# An antibody Fv against an acidic face of a DUF416 protein

The chemical problem at this site was how to cover a surface crowded with carboxylates, which are costly to strip of water and are interspersed with nonpolar side chains. The target was a DUF416 family protein from Sphingobacteriaceae. All structures and binding outcomes here were computed, and none was measured.

Target sequence: MTVSEFTPILTRQINGLTNEQAVDFGLNICRRLLPEYIDFSQRNNWGDPDTLEDSIKFCIQNKTFQNVQFDKAKEFHEAVGLVIPDMDDFGDLDSSYALNASCAVLELLEFFLDGDKTHVLNISTYMTDTVDFKISETEPELTNEELDNHEKIVKELKYQLDLLKNNVA

Starting Fv: VH: EVQLVESGGGLVQPGGSLRLSCAASGFDLYSYSIHWVRQAPGKGLEWVASINPNRGKTYYADSVKGRFTISADTSKNTAYLQMNSLRAEDTAVYYCARPSRGRFVRGVFDYWGQGTLVTVSS VL: DIQMTQSPSSLSASVGDRVTITCRASQSIGHFLAWYQQKPGKAPKLLIYSARRLQSGVPSRFSGSRSGTDFTLTISSLQPEDFATYYCQQLIKGSYTFGEGTKVEIK

The predicted pose of the binder on its target:
Amino acid sequence: MTVSEFTPILTRQINGLTNEQAVDFGLNICRRLLPEYIDFSQRNNWGDPDTLEDSIKFCIQNKTFQNVQFDKAKEFHEAVGLVIPDMDDFGDLDSSYALNASCAVLELLEFFLDGDKTHVLNISTYMTDTVDFKISETEPELTNEELDNHEKIVKELKYQLDLLKNNVA
Amino acid sequence: EVQLVESGGGLVQPGGSLRLSCAASGFDLYSYSIHWVRQAPGKGLEWVASINPNRGKTYYADSVKGRFTISADTSKNTAYLQMNSLRAEDTAVYYCARPSRGRFVRGVFDYWGQGTLVTVSS
Amino acid sequence: DIQMTQSPSSLSASVGDRVTITCRASQSIGHFLAWYQQKPGKAPKLLIYSARRLQSGVPSRFSGSRSGTDFTLTISSLQPEDFATYYCQQLIKGSYTFGEGTKVEIK
Repeated sequence: MTVSEFTPILTRQINGLTNEQAVDFGLNICRRLLPEYIDFSQRNNWGDPDTLEDSIKFCIQNKTFQNVQFDKAKEFHEAVGLVIPDMDDFGDLDSSYALNASCAVLELLEFFLDGDKTHVLNISTYMTDTVDFKISETEPELTNEELDNHEKIVKELKYQLDLLKNNVA
Repeated sequence: EVQLVESGGGLVQPGGSLRLSCAASGFDLYSYSIHWVRQAPGKGLEWVASINPNRGKTYYADSVKGRFTISADTSKNTAYLQMNSLRAEDTAVYYCARPSRGRFVRGVFDYWGQGTLVTVSS
Repeated sequence: DIQMTQSPSSLSASVGDRVTITCRASQSIGHFLAWYQQKPGKAPKLLIYSARRLQSGVPSRFSGSRSGTDFTLTISSLQPEDFATYYCQQLIKGSYTFGEGTKVEIK
């Protein structure tokens, strides 16, 4: 099953989630991407992994949407925004993985602010983009068909669908 | 909604100066780089300059180094392009653009202004 | 400086045709390449980022591909709204070079 075959299915499944299920799905991806940001931050002596970790903790604590403190969500959103790496300042591929990691956290916070599940779709895309970029860097001669059918891509998309099936019983 | 609006274009003689403005709305300019891209009549696109206001970093194309200065005033949410020692070949529509955050790709511009025309002519 | 050689400079095509536009980079740029569409009097619009990733809201008839330093934009079935000029852009830090453009015209 290729990316083009998975995308409509993922879109329907994500749109069918409750807000708590959507946050759990987004948290799974944010946690899996976080090491990319930590590695980048250590290598460059720049950024603030604690801002991302604290934002993730806020999302965990508020995933039921009971008494959400929107002012605090806005504070985390602003703080994350300031620690997203600018690609004009950082010139390697690991920098772009850190960009995707921090933007996934930003999208999750935006979901708390407006309830729009498009943010959760974007989080899914950041993960798929990161897997795609890593394959493209190590195997630059692959065709689009070979990339779309690549074991690592197919594995990631199946994993996301399995998460969605387990949450939407 | 993210919007970028250029202003300050016009007719100027060779050797003259002009200052362009790029007014941003829907996002905090401090958090993003802003780029200028120009297009001479009947020609393709040419990247001109960028600024990262958060870090105070600026970058210039070789064709404009020493003549153009990009700056930002984050209190007005506005970027500027000061153009000095203008030449006929600087005649173009000047766009400001913002890169897409979170797409892995630097310099990928998903938000553009409508452009402002600069004509350098005797 | 990295040179981007875009071809053809123009082409004529009919609605429903498959259209292929190419860019070649003078040196390796990885997948740091974007494709833009521009209509007369309008700002460019992003179509493809990272050589092959489709921008949100862009029709699936657009696709991008890479083989080494050769990059291709394909429109699988040309629509009336696709008659425009197309640009590639390489995205290496401090050197954002565009291709010269390809004008797609109605036959």

Binder residues are marked HC (heavy chain) or LC (light chain), and unmarked residues belong to the target. Numbering is sequential along each chain. Each mutant was built on, and compared with, the best design so far, called the incumbent.

## The acidic loop and the neighbouring helices

The first mutant put phenylalanine in place of HC Asn52, which hydrogen-bonded to Asp86, and tryptophan in place of LC Tyr49, which hydrogen-bonded to and packed against Asp129. The prediction was weaker binding. The phenylalanine found no steady contact and the tryptophan kept only the packing. The lost hydrogen bonds may have mattered, although other residues picked up Asp86.

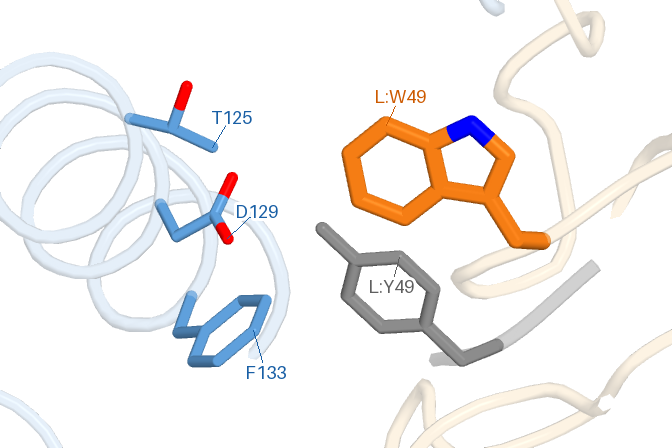
Tryptophan in place of LC Tyr49 near Thr125, Asp129 and Phe133, with the old side chain gray, the new one orange and target residues blue. In every panel, a dashed line is a polar contact in that particular model; the discussion ignores those that don't recur across predictions.

Next came valine in place of HC Asn52, Asp86's partner, and phenylalanine in place of LC Arg52, which formed salt bridges with Asp132 and Asp148 and lay against Leu147. The complex was predicted to be far less stable. No reliable pose emerged, but both substitutions had removed polar partners of carboxylates, a plausible cause.

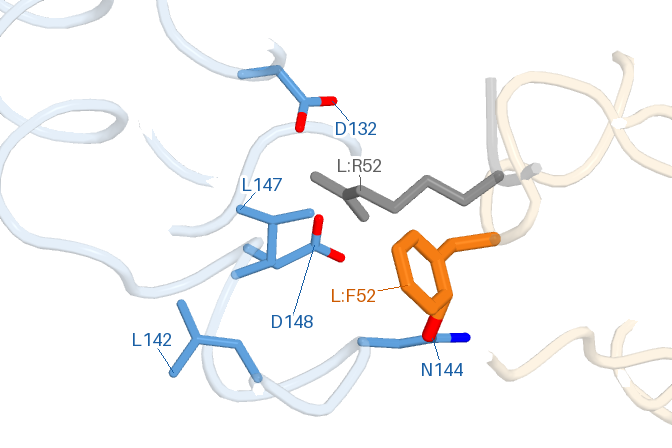
Phenylalanine in place of LC Arg52, with Asp132, Leu147 and Asp148.

Isoleucine in place of HC Phe104, which grazed Met87, was paired with aspartate in place of LC Arg53, which bridged Asp129 and Asp132. This mutant performed on par with the incumbent in the model and was not kept. The pose shifted, the isoleucine packed against Tyr126, and HC Arg101 reached Glu110. These gains perhaps offset placing a negative charge beside Asp129.

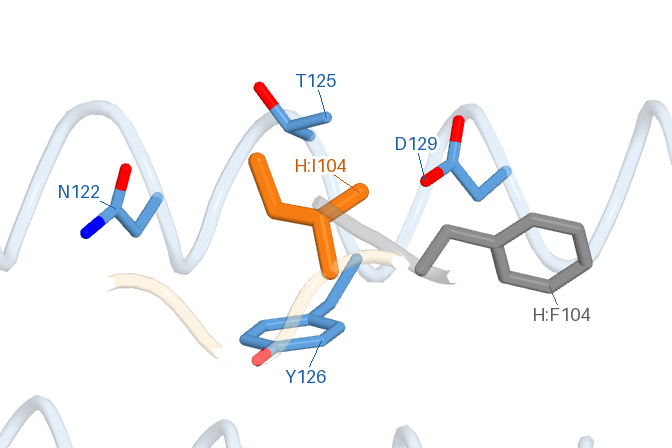
Isoleucine in place of HC Phe104, with Asn122, Tyr126 and Asp129, the old binder overlaid on the new pose.

Another mutant tried lysine in place of LC Arg52, the partner of Asp132 and Asp148, and arginine in place of LC Tyr96, which hydrogen-bonded to Asp88. Predicted binding fell. The new arginine formed a salt bridge with Asp88, but the lysine turned to the backbone of Pro140 and Leu142. Charge alone apparently could not reproduce the grip of arginine's broad guanidinium group.

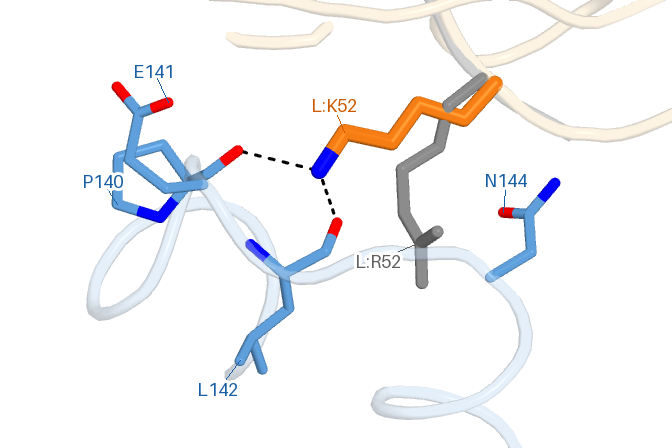
Lysine in place of LC Arg52, with Pro140, Leu142 and Asn144, the old binder overlaid on the new pose.

## Around CDR-H2 and CDR-L2

Glutamine in place of HC Arg55, which touched Trp46 and formed a salt bridge with Asp89, came with phenylalanine in place of HC Arg101 and proline in place of HC Phe104, both only lightly engaged. The modelled complex was about equally stable, and the incumbent stayed. The glutamine bonded to the Ile84 backbone, the phenylalanine packed against Tyr126, and the proline held nothing steadily. The Arg55 salt bridge seemed replaceable.

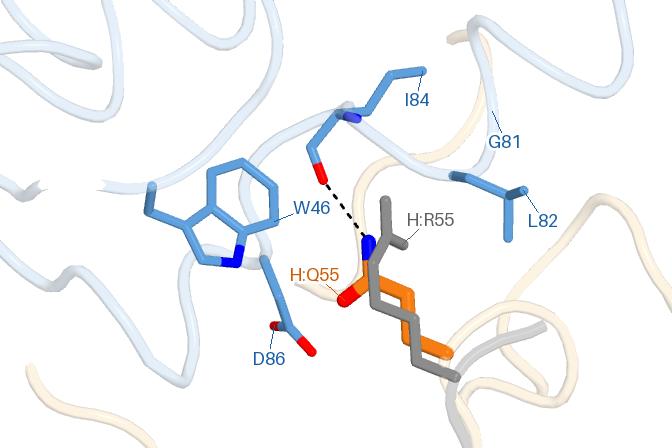
Glutamine in place of HC Arg55, with Trp46, Leu82 and Ile84, the old binder overlaid on the new pose.

Lysine in place of LC Arg52, which held Asp132 and Asp148, returned with arginine in place of LC Lys93, which contacted Asp89. The mutant was predicted to perform worse than the incumbent. The new arginine moved to Gly91, and the lysine again traded the aspartates for the Leu142 backbone, suggesting a recurring cost.

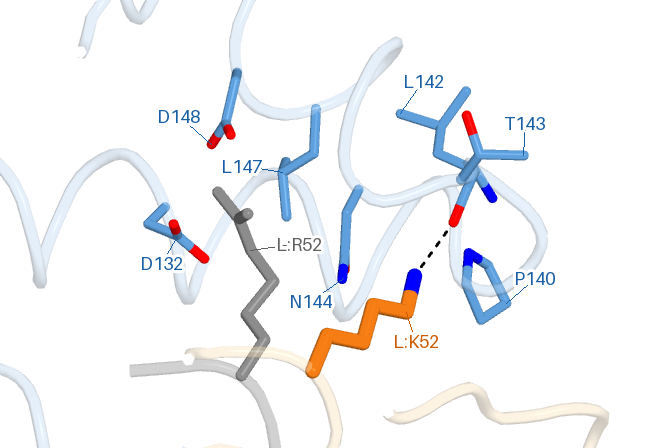
Lysine in place of LC Arg52, with Asp132, Leu142, Asn144 and Asp148.

The same lysine was then combined with tyrosine in place of HC Asn52, the hydrogen-bond donor to Asp86. The forecast was a large loss of binding. There was no trustworthy pose to interpret, though disturbing polar contacts on both chains may have been too much.

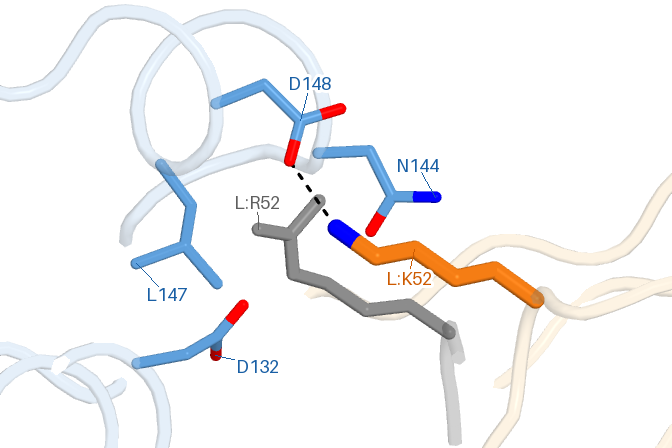
Lysine in place of LC Arg52, with Asp132, Leu147 and Asp148.

Lysine in place of HC Ser33, which barely reached Asp88, accompanied glutamine in place of HC Arg55, Asp89's salt-bridge partner. The complex was predicted to be more stable, and this mutant became the incumbent. The lysine bridged Asp86 and Asp88, while the glutamine bonded to the backbone of Gly81, Leu82 and Ile84. Positive charge was probably better placed between these aspartates, though neither substitution was tested alone.

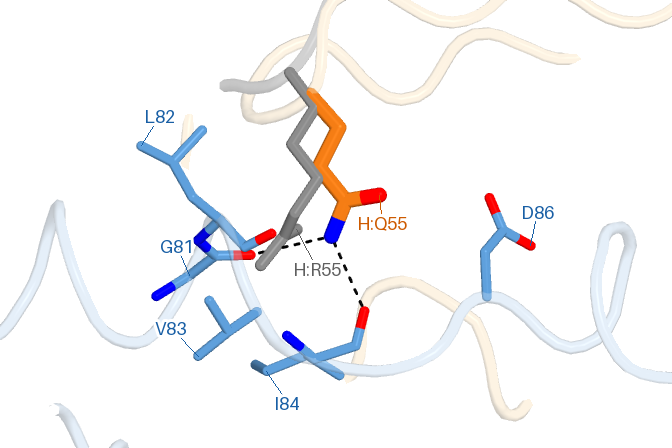
Glutamine in place of HC Arg55, with Gly81, Leu82 and Ile84, the old binder overlaid on the new pose.

## Around CDR-H3 and CDR-L1

The next mutant carried tyrosine in place of HC Gly102, glutamate in place of LC His31 and leucine in place of LC Ile92. The histidine had packed against Phe133, while the glycine had grazed Tyr126 and the isoleucine Leu93. It outperformed the incumbent in the prediction and replaced it. The glutamate kept the Phe133 contact and hydrogen-bonded to Ser136, the leucine packed against Leu93, and the tyrosine only brushed Tyr126. A closer light-chain fit may explain the gain.

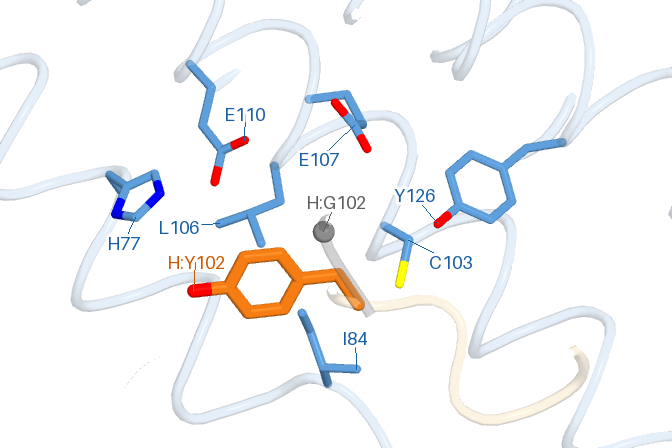
Tyrosine in place of HC Gly102, with Cys103, Glu107 and Tyr126.

Glutamine in place of HC Lys33, which bridged Asp86 and Asp88, was tested with histidine in place of LC Phe32, which packed against Leu93, Ser96 and Phe133. Binding was predicted to weaken. Both new residues barely reached the target, and HC Asn52 lost its bond to Asp86. Lost charge pairing, lost packing or both could have been responsible.

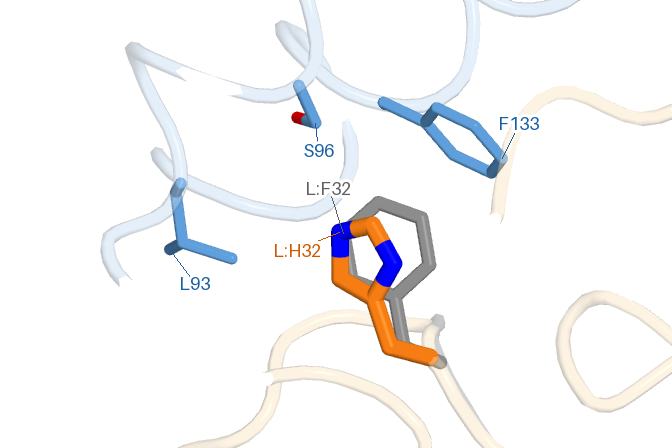
Histidine in place of LC Phe32, with Leu93, Ser96 and Phe133.

Leucine in place of HC Asn54, which skimmed Gly81 and Leu82, came with glycine in place of HC Arg103, which had no steady partner. The modelled complex gained stability, and both were kept. The leucine settled against Gly81 and Leu82, probably burying nonpolar surface, while the glycine lay close to Leu99, Cys103 and Tyr126. Shedding an unpaired arginine may also have helped.

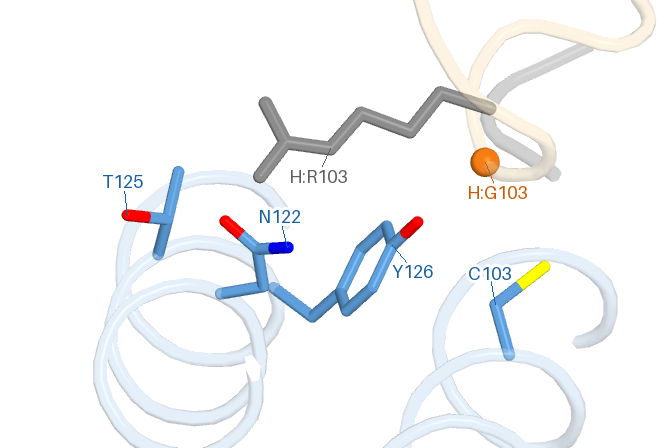
Glycine in place of HC Arg103, with Cys103, Asn122 and Tyr126.

Asparagine in place of HC Val105, which lacked steady contact, was paired with arginine in place of LC Gly30, which grazed Leu93. The mutant fared far worse than the incumbent in the model. The asparagine stayed unengaged, the arginine packed against Leu93, and LC Arg66 let go of Ser136 and Pro140. These contacts hardly explained so large a drop, and altered loop conformation was only a possibility.

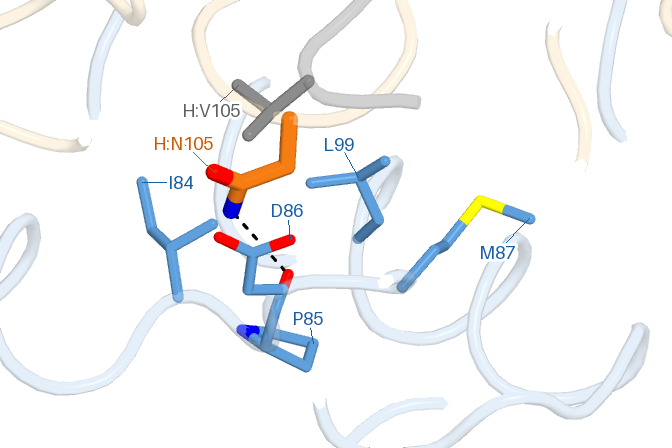
Asparagine in place of HC Val105, with Ile84, Met87 and Leu99.

Tryptophan in place of HC Ser31, which had no steady partner, accompanied leucine in place of LC Phe32, which rested on Leu93 and Ser96. Predicted binding improved, giving a new incumbent. The tryptophan packed against His77 and Glu78, the leucine retained Leu93, and HC Arg106 gained hydrogen bonds to Ser95 and the Phe90 backbone. The broad indole ring plausibly extended the interface.

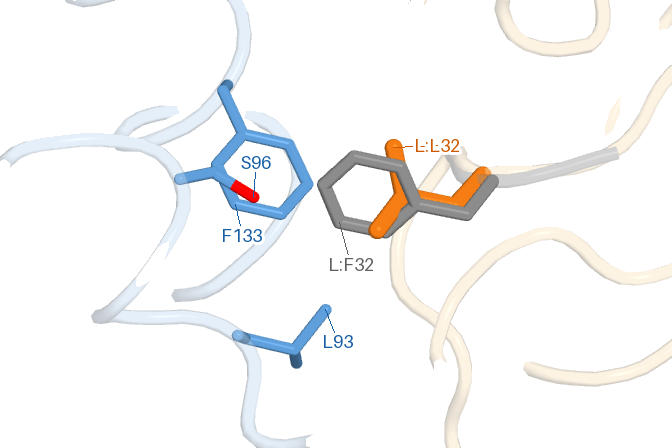
Leucine in place of LC Phe32, with Leu93, Ser96 and Phe133.

## Glu78 and the surroundings of Leu93

Arginine in place of HC Tyr30, which packed against and hydrogen-bonded to Glu78, came with leucine in place of LC Glu31, which bonded to Ser136 but sat near the like-charged Asp132. Predicted stability was essentially unchanged, so neither was kept. The arginine formed a salt bridge with Glu78, and the leucine packed against Phe133 and Ser136. Any benefit may have been cancelled as HC Arg106 lost Ser95 and Ser96, and LC Arg53 lost Asp129.

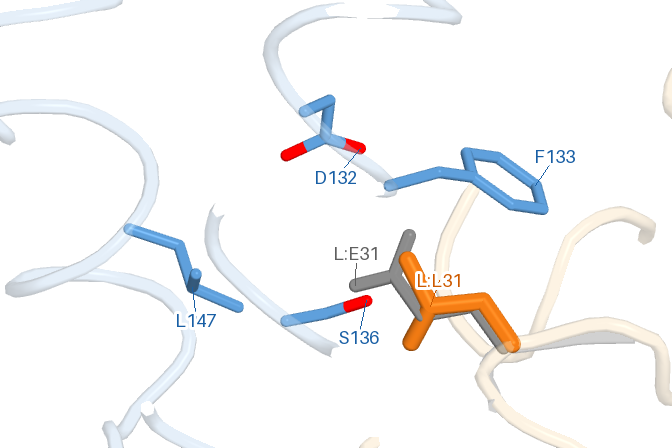
Leucine in place of LC Glu31, with Asp132, Phe133 and Ser136.

Another mutant combined arginine in place of HC Asn52, valine in place of LC Leu32 and serine in place of LC Arg52. The old residues had held Asp86, Leu93 and the Asp132/Asp148 pair, respectively. Its predicted performance fell far below the incumbent's. The new arginine formed a salt bridge with Asp86, but the valine barely reached Leu93 and the serine only brushed Asn144. The shorter side chains probably gave up more than the arginine supplied.

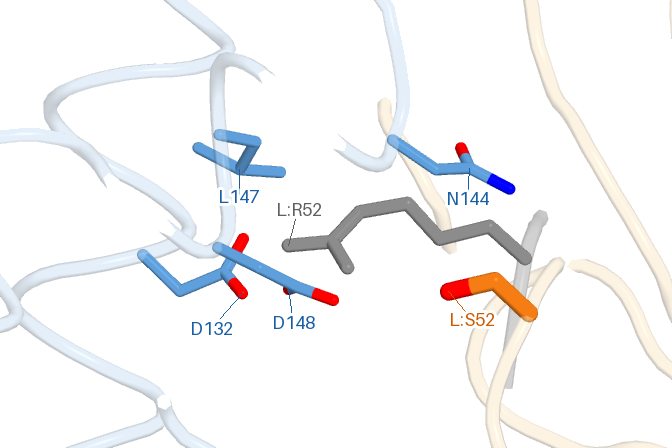
Serine in place of LC Arg52, with Asp132, Asn144 and Asp148.

Arginine in place of HC Tyr30, Glu78's partner, returned with phenylalanine in place of the unengaged HC Gly107 and valine in place of LC Lys93, which packed against Gly91. The prediction showed no clear change in binding, and the incumbent stood. The arginine paired with Glu78 and the phenylalanine packed against Met87 and Leu99, while the valine barely met Gly91. HC Arg106 lost Met87, Phe90 and Ser95, suggesting an even trade.

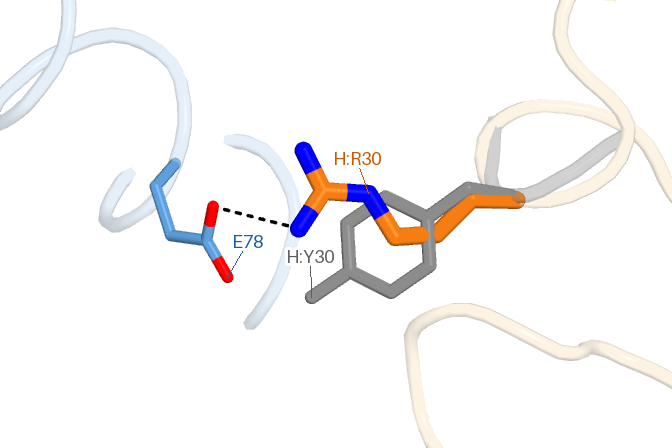
Arginine in place of HC Tyr30, beside Glu78.

## The assembled interface

The best design carried HC Trp31, Lys33, Leu54, Gln55, Tyr102 and Gly103, with LC Glu31, Leu32 and Leu92. It was predicted to bind far better than the starting Fv, with a confidently modelled interface.

Final Fv: VH: EVQLVESGGGLVQPGGSLRLSCAASGFDLYWYKIHWVRQAPGKGLEWVASINPLQGKTYYADSVKGRFTISADTSKNTAYLQMNSLRAEDTAVYYCARPSRYGFVRGVFDYWGQGTLVTVSS VL: DIQMTQSPSSLSASVGDRVTITCRASQSIGELLAWYQQKPGKAPKLLIYSARRLQSGVPSRFSGSRSGTDFTLTISSLQPEDFATYYCQQLLKGSYTFGEGTKVEIK

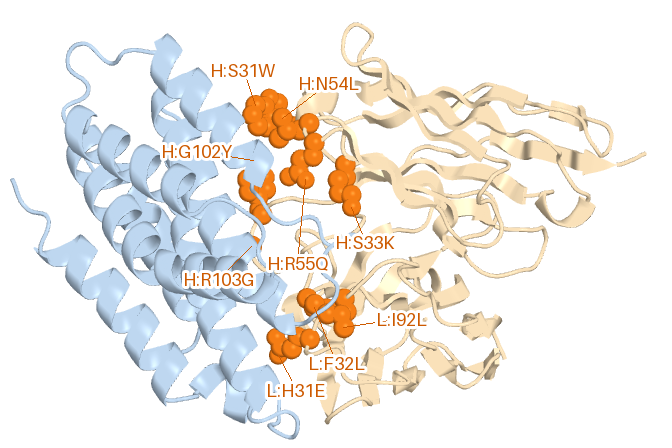
The final complex, with the target pale blue, the binder pale orange and side chains that differ from the start as orange spheres.

## What the target wants

The predictions favored precisely placed partners for two acidic clusters. Asp86 and Asp88 were served by lysine at HC 33, asparagine at HC 52 and tyrosines at HC 59 and LC 96. Asp132 and Asp148 were served by arginine at LC 52. Every mutant that replaced HC Asn52 or LC Arg52 did worse, although each also carried another substitution.

Around these clusters, the favored designs put tryptophan at HC 31 against His77 and Glu78, leucine at HC 54 against Leu82, and leucines at LC 32 and LC 92 against Leu93. Glutamine at HC 55 and arginine at HC 106 supplied hydrogen bonds to exposed backbone.

The predictions argued against lysine as a stand-in for LC Arg52, smaller or more polar residues than leucine at LC 32, and combining LC Arg30 with HC Asn105. Adding positive charge was no general remedy on this acidic face: new salt bridges brought no net gain in mutants that gave up established contacts.